# Antibody edits around a loop histidine of SMPI

A histidine in a loop of proteinase inhibitor I36 SMPI, from Actinosynnema, sat at the centre of the site contacted by this antibody Fv. All structures and binding changes here were computed, and none was confirmed by measurement.

Target sequence: MTTSKPIAALATALLALAAAPGAHAATAVADAPAQATCEFAGTLCLWDRTGFTGTRFTVSPFPPGTATCVDLVEHGWGERARSAVNTSTKTMALFLTDDCTGHPYPVDAGSSQSELNIAANSAWVQ

Starting design: VH: QVQLVQSGAEVKKPGASVKVSCKASGFTFTDYEIHWVRQAPGQRLEWMGWIYPKRGTPIYDAKFQGRVTITRDTSASTAYMELSSLRSEDTAVYYCARLGTRRDKFDVWGQGTLVTVSS VL: DIVMTQSPDSLAVSLGERATINCKSSQSYSLSLLLSLYLAWYQQKPGQPPKLLIYWASTRASGVPDRFSGSGSGTDFTLTISSLQAEDVAVYYCKQGFYPPTFGGGTKVEIK

Backbone model:
Amino acid sequence: MTTSKPIAALATALLALAAAPGAHAATAVADAPAQATCEFAGTLCLWDRTGFTGTRFTVSPFPPGTATCVDLVEHGWGERARSAVNTSTKTMALFLTDDCTGHPYPVDAGSSQSELNIAANSAWVQ
Amino acid sequence: QVQLVQSGAEVKKPGASVKVSCKASGFTFTDYEIHWVRQAPGQRLEWMGWIYPKRGTPIYDAKFQGRVTITRDTSASTAYMELSSLRSEDTAVYYCARLGTRRDKFDVWGQGTLVTVSS
Amino acid sequence: DIVMTQSPDSLAVSLGERATINCKSSQSYSLSLLLSLYLAWYQQKPGQPPKLLIYWASTRASGVPDRFSGSGSGTDFTLTISSLQAEDVAVYYCKQGFYPPTFGGGTKVEIK
């Protein structure tokens, strides 16, 4: 894994790119690093270091307007996420399980969390 | 029969540690989150943290971070909660509870373990 | 953290009469649409662990009498006991199920 968004985007391209064109993402004026590094609308951006740094993994619902569970372990992202940005207008959630069961750890609509307190293995995106 | 059975009551001095066990039976232990909740006399229920036994990684409430350790032994179908640097205000009944798989509800509770911290 | 505020703190109701308990969430409106899916009510009698009564704001748990009902959405939720029985004397708690899960302060129900 490298530290650049081109490689992270390539690693996750099918899910993130297919869902990224969603026109209704919340637009917010945020600290430049967080919003500049999560440039896709309707998207959950995850980083493997705190403060929105390191390798990035992006997830969007596909097709747009659906809700889906993403198994982070299958994508090599089990227990890796340390920070997150949700550019959508809907709350998304992280889970300790790899199948979006159990207690949800919310990532609020339009929010940034510079330090995640969960070693997540799945994500519910909507 | 689905149940959680906790270890017996403990009396501790300030500064000591306590470790409470929670043994599961009647269900697949590794499939369910186990949560720890305490209740001081006359007070509301206070969530402490949880663990998913299949993965073994716990999550703690911020007010207990650094003092609480939640673990499990999957071969014994048992979860543990250890609280260190005990103070008198840690006197409480400590419960373990299973989170139901379909929704976030505590559908099975242990019987509770009274921990008394006194000089 | 999401603060759950219950009212009243205590409630005295005659046998056979209706008891109504309220629970209000401090959580932001971005979560309010989901809160009903993670809102539960528990009954606790002295010396016993809590017992699940209602989940998903309005769904009765197995074995719970139909005099117990839950309602509400958004940030405002209600537990109703339509005809209070002697065995219903207890403390009742609401709980929200997002991280970190939090309980209300409790409502003690007594016979008048």

Binder residues carry H: or L: for the heavy or light chain, and target residues have no prefix. Numbering is sequential along each chain. Initially, both chains surrounded that histidine, His103, while CDR-L3 lay along Pro104 to Pro106 and CDR-H2 covered Leu96. Each candidate was made from the working design, the best so far.

## CDR-L3 along the histidine loop

The first candidate changed L:phenylalanine 98 to leucine and ranked lower for predicted binding than the starting design. The ring had rested on Pro104 and Pro106, and aromatic faces generally suit proline. The leucine variant gave no reliable pose.

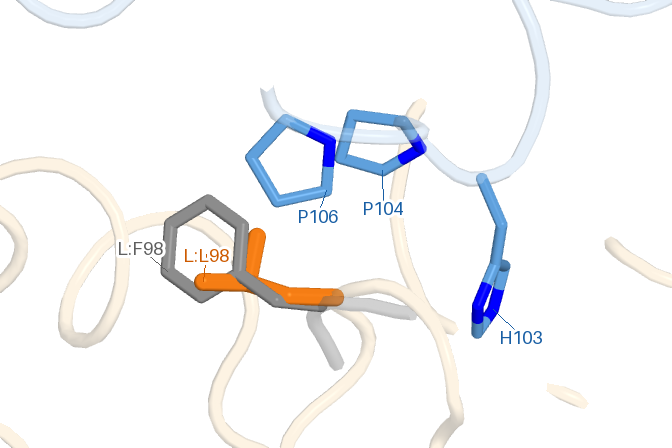
L:phenylalanine 98 to leucine beside Pro104 and Pro106, with the old side chain gray, the new one orange and target residues blue. In every panel, a dashed line is a polar contact in that particular model; a bond that most other predictions lack is treated as absent in the text.

Changing L:phenylalanine 98 to tyrosine greatly improved modelled engagement. The residue left Pro104 but stayed on Pro106, hydrogen-bonded to Asp108 and bonded to His103 through its backbone. The added hydroxyl probably suited the acidic Asp108, although neighbouring contacts also rearranged. This became the working design.

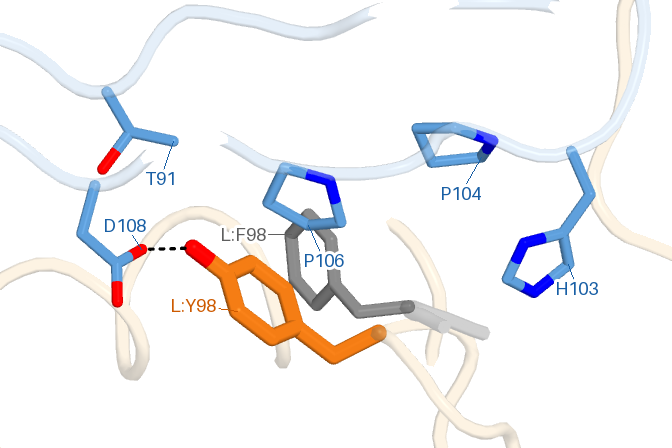
L:phenylalanine 98 to tyrosine, with His103, Pro106 and Asp108.

Between the working design and a candidate changing L:glycine 97 to glutamine, the working design was the better predicted binder by far. Glycine's backbone had hydrogen-bonded to His103, and the variant could not be placed confidently. There may have been no room for a side chain.

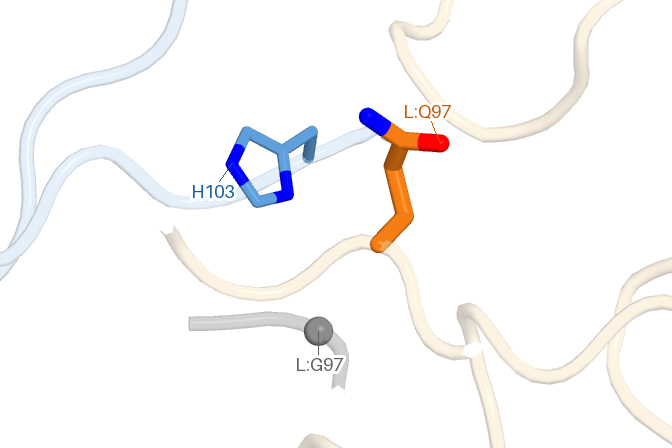
L:glycine 97 to glutamine near His103.

## CDR-H2 and the Leu96 patch

With H:threonine 57 to asparagine and L:serine 36 to leucine, computed affinity improved. Threonine had hydrogen-bonded to Glu79 and touched Ala119. Asparagine lay against Glu79 and Leu96 and bonded to the backbones of Leu96 and Ala119, as an amide readily can. Position L:36 made no lasting contact either way, so asparagine was the likelier cause, though it was not isolated. Both edits were carried forward.

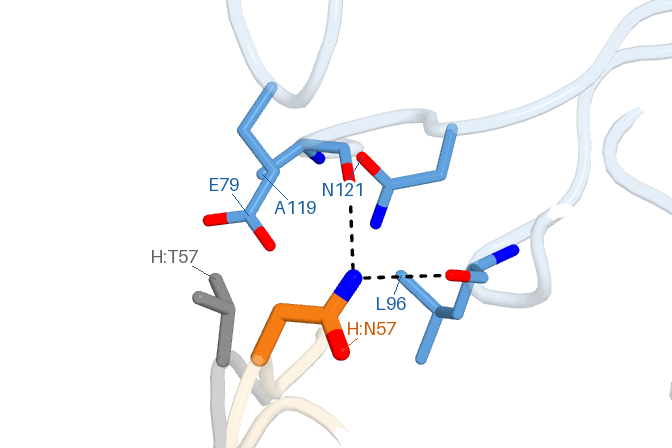
H:threonine 57 to asparagine among Glu79, Leu96 and Ala119.

A candidate combining H:isoleucine 59 to asparagine with L:proline 101 to leucine was expected to bind much less avidly. Isoleucine had packed against Tyr105, Asn117 and Ile118, whereas asparagine only grazed Asn117. Leucine kept little of proline's contact with His103. The pose moved, and H:Glu33 and H:His35 lost their hold on the histidine loop. Either edit could have been responsible.

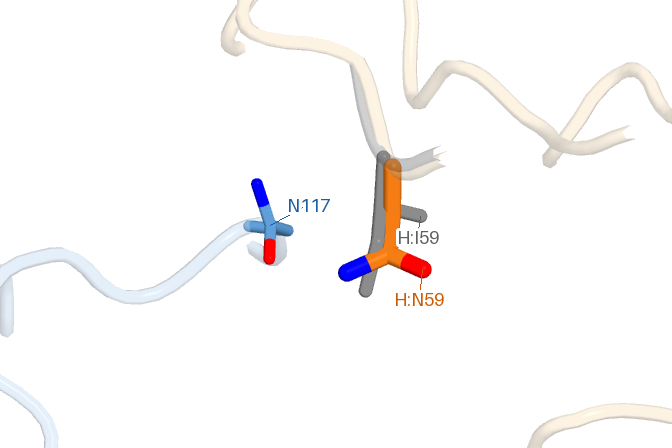
H:isoleucine 59 to asparagine near Asn117, with the old binder laid onto the new pose.

## The rim around His103

Benchmarked against the working design, L:tyrosine 98 to leucine ranked far lower for predicted binding. No dependable pose emerged, and leucine's side chain could not have reproduced the hydrogen bond to Asp108.

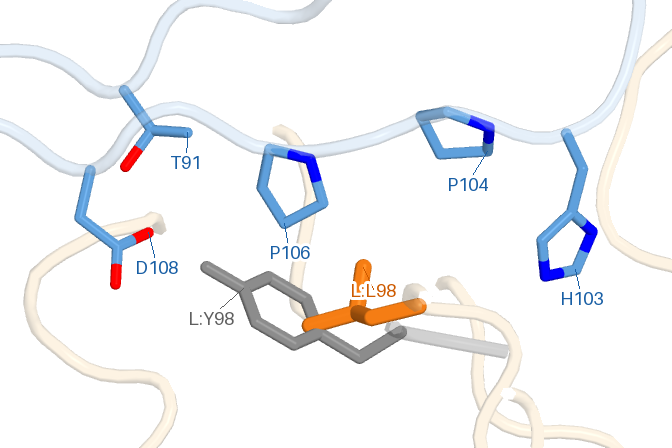
L:tyrosine 98 to leucine, with His103, Pro106 and Asp108.

Changing L:proline 101 to arginine sharply reduced modelled engagement. Proline had sat against His103, and the variant's placement was uncertain. A long, charged side chain probably fitted poorly where a compact ring had been.

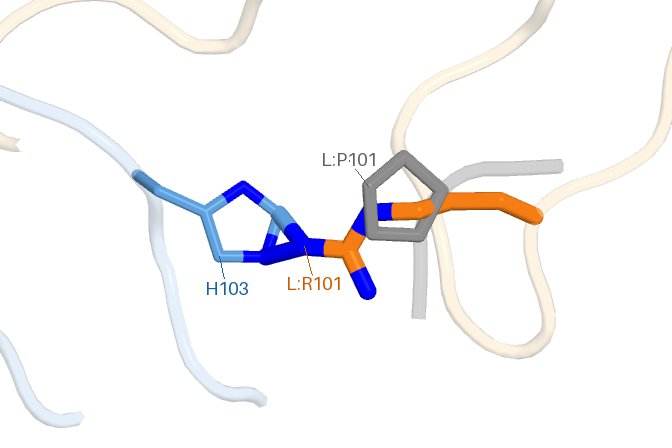
L:proline 101 to arginine beside His103.

Against a candidate carrying H:tyrosine 52 to tryptophan, H:arginine 103 to lysine and L:tyrosine 99 to tryptophan, the working design was easily the better predicted binder. H:Trp52 kept the contacts with Leu96 and Thr97 and added Asp98. H:Lys103 touched Thr101 but lacked arginine's bond to the Cys100 backbone. L:Trp99 stayed on Tyr105 and Pro106 without tyrosine's bond to Asn117. The lost hydrogen bonds may have outweighed the added packing.

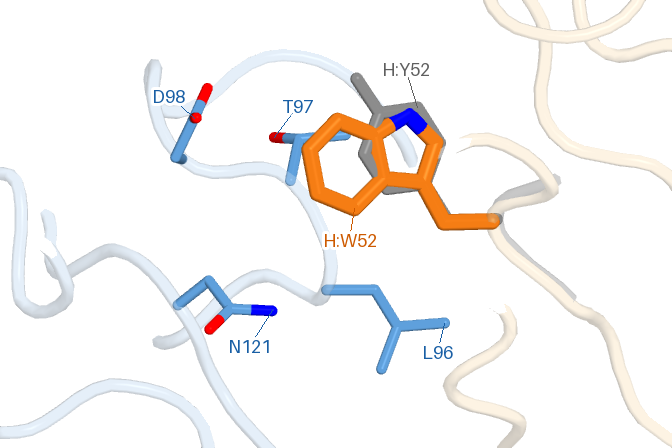
H:tyrosine 52 to tryptophan against Leu96, Thr97 and Asp98.

Computed affinity declined steeply with H:lysine 105 to glycine plus L:tyrosine 98 to leucine. Position H:105, in CDR-H3, had no steady contact in either form. Leucine still touched Pro106, but the bonds to His103 and Asp108 disappeared, and L:Tyr99 came off Pro106.

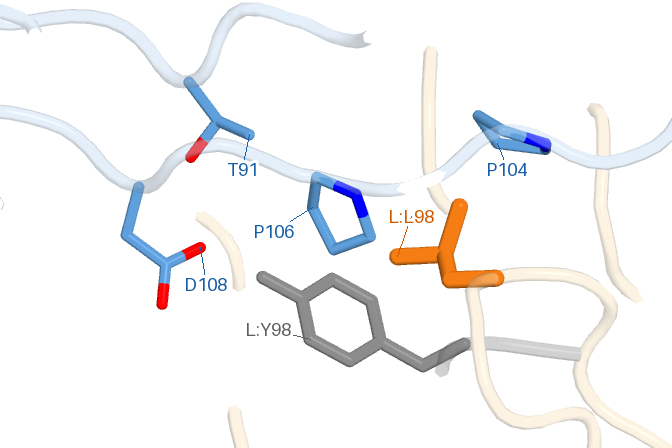
L:tyrosine 98 to leucine, with Pro104, Pro106 and Asp108.

With L:leucine 35 to phenylalanine and L:tyrosine 98 to valine, the binder was expected to hold the target far more weakly. Neither residue at L:35 engaged the target steadily. Valine retained only the Pro106 contact, and L:Tyr99 traded its own Pro106 packing for a backbone bond with Pro104. Losing tyrosine's hydrogen bonds was again a plausible cost.

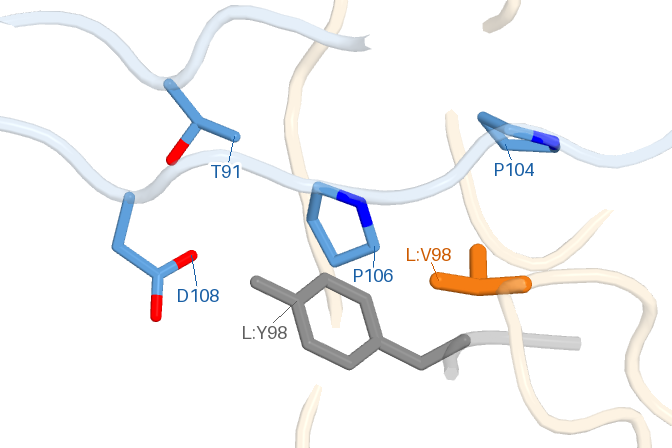
L:tyrosine 98 to valine, with Pro104, Pro106 and Asp108.

## Packing beside Tyr105

The candidate changing H:isoleucine 59 to aspartate ranked far below the working design for predicted binding and had no trustworthy pose. Isoleucine had covered Tyr105, Asn117 and Ile118. As with asparagine earlier, a polar group probably suited this largely hydrophobic surface poorly.

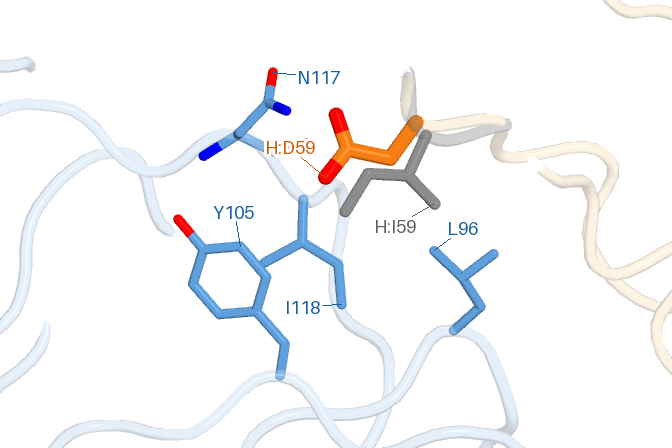
H:isoleucine 59 to aspartate near Tyr105, Asn117 and Ile118, with the variant laid onto the earlier pose.

Together, H:leucine 99 to glutamine and L:tyrosine 99 to lysine greatly reduced modelled engagement. Leucine had lain against Gly102 and His103, while tyrosine had packed on Tyr105 and Pro106 and bonded to Asn117. Both replacements were flexible and polar, plausibly poor substitutes for that packing, but the pose was too uncertain to tell.

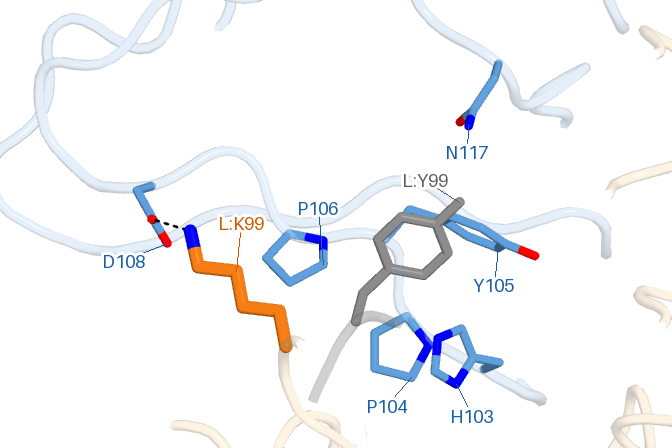
L:tyrosine 99 to lysine, with Tyr105, Pro106 and Asn117.

## Polar contacts and surrounding loops

Compared with a candidate carrying H:arginine 55 to lysine, H:asparagine 57 to lysine and L:tyrosine 98 to leucine, the working design was much the better predicted binder. The edits replaced arginine's salt bridge to Glu79, asparagine's bonds to the target backbone and tyrosine's bond to Asp108 with contacts that could not be modelled confidently. The leucine edit had been costly alone, so the lysines could not be judged.

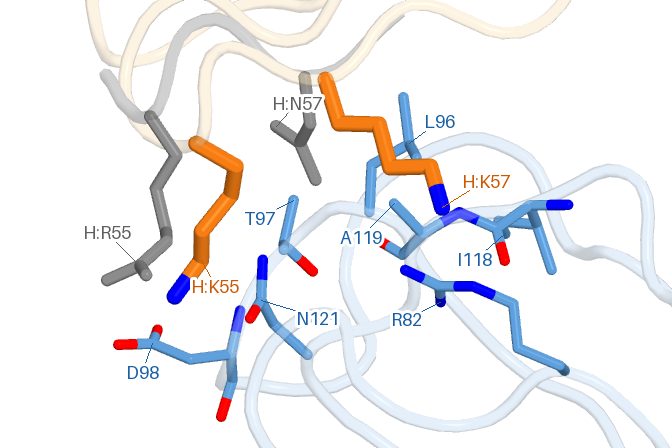
H:arginine 55 to lysine and H:asparagine 57 to lysine near Leu96, Ala119 and Asn121, with the variant laid onto the earlier pose.

After changing L:threonine 59 to asparagine, computed affinity was about on par with the working design. Neither residue at this CDR-L2 position made a steady target contact, and the edit was not kept.

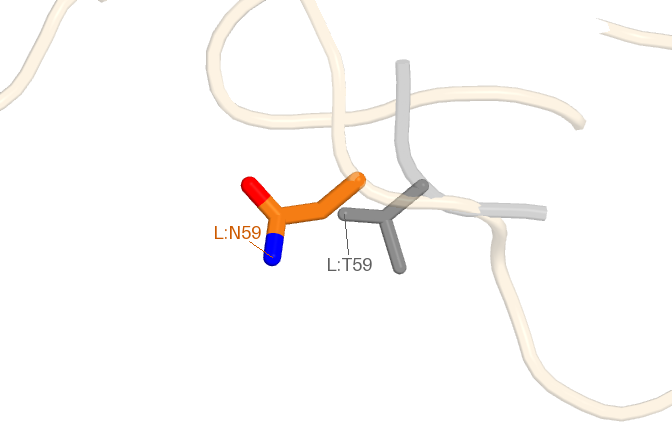
L:threonine 59 to asparagine, with no target residue close enough to draw.

With H:glutamate 33 to aspartate and H:tyrosine 52 to aspartate, much weaker binding was expected. Glutamate had touched Gly102 and bonded to the His103 backbone, and tyrosine had covered Leu96 and Thr97. No convincing pose remained. Shorter reach at H:33 and a charge facing Leu96 were both possible causes.

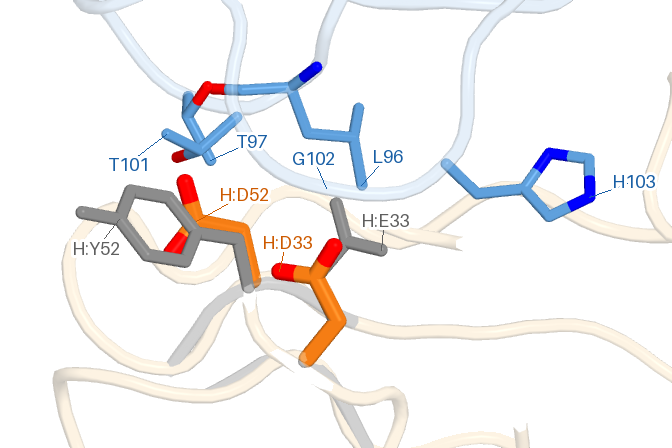
H:glutamate 33 to aspartate and H:tyrosine 52 to aspartate near Leu96, Thr97 and His103, with the variant laid onto the earlier pose.

A candidate combining H:lysine 105 to glycine, H:phenylalanine 106 to serine and L:tyrosine 98 to leucine ranked higher for predicted binding than the working design. Neither heavy-chain position touched the target steadily, before or after. Leucine gave up tyrosine's hydrogen bonds and packed on Pro104 and Pro106. The pose shifted: H:Glu33 and H:His35 gained hydrogen bonds to His103, while H:Leu99 lost its packing and H:Arg103 its bond to Cys100.

The same candidate without serine had fared far worse, so H:Ser106 made the difference in this combination. Removing the bulky ring may have let CDR-H3 resettle around the histidine loop. All three edits were kept.

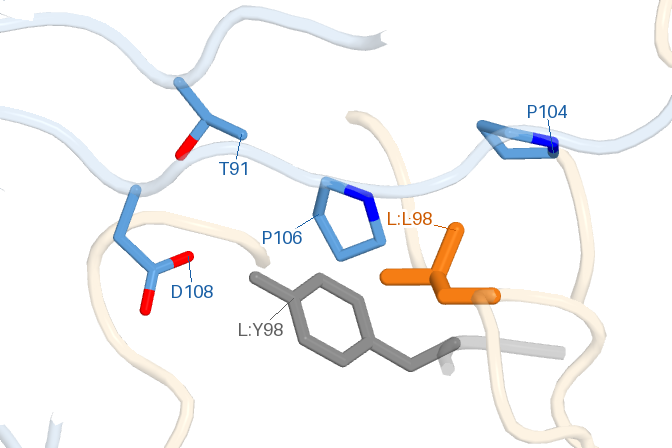
L:tyrosine 98 to leucine, with Pro104, Pro106 and Asp108.

## The resulting interface

That candidate was the overall best, with a confidently modelled interface and far better predicted binding than the start. It carried H:Asn57, H:Gly105, H:Ser106, L:Leu36 and L:Leu98.

Final design: VH: QVQLVQSGAEVKKPGASVKVSCKASGFTFTDYEIHWVRQAPGQRLEWMGWIYPKRGNPIYDAKFQGRVTITRDTSASTAYMELSSLRSEDTAVYYCARLGTRRDGSDVWGQGTLVTVSS VL: DIVMTQSPDSLAVSLGERATINCKSSQSYSLSLLLLLYLAWYQQKPGQPPKLLIYWASTRASGVPDRFSGSGSGTDFTLTISSLQAEDVAVYYCKQGLYPPTFGGGTKVEIK

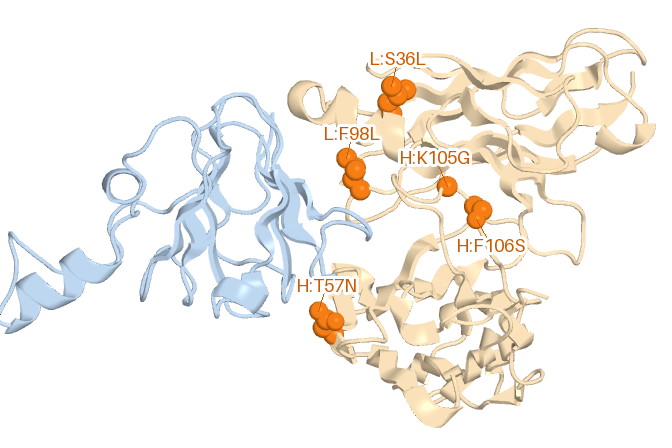
The final complex, with the target pale blue, the binder pale orange and side chains differing from the start as orange spheres.

The predictions favored enclosing His103 with hydrogen-bonding partners at H:33 and H:35, an aromatic face at H:50 and the CDR-H3 backbone. Around Leu96, they favored designs with tyrosine at H:52, arginine at H:55 facing Glu79, an amide at H:57 reaching the target backbone and hydrophobic isoleucine at H:59. Along Pro104 to Pro106, the best designs kept tyrosine at L:99. The preference at L:98 depended on context: tyrosine reaching Asp108 in the earlier pose, but leucine only alongside glycine at H:105 and serine at H:106.

The predictions argued against enlarging L:Gly97 or L:Pro101, placing polar or charged groups on the hydrophobic contacts, and dropping hydrogen bonds without gaining others.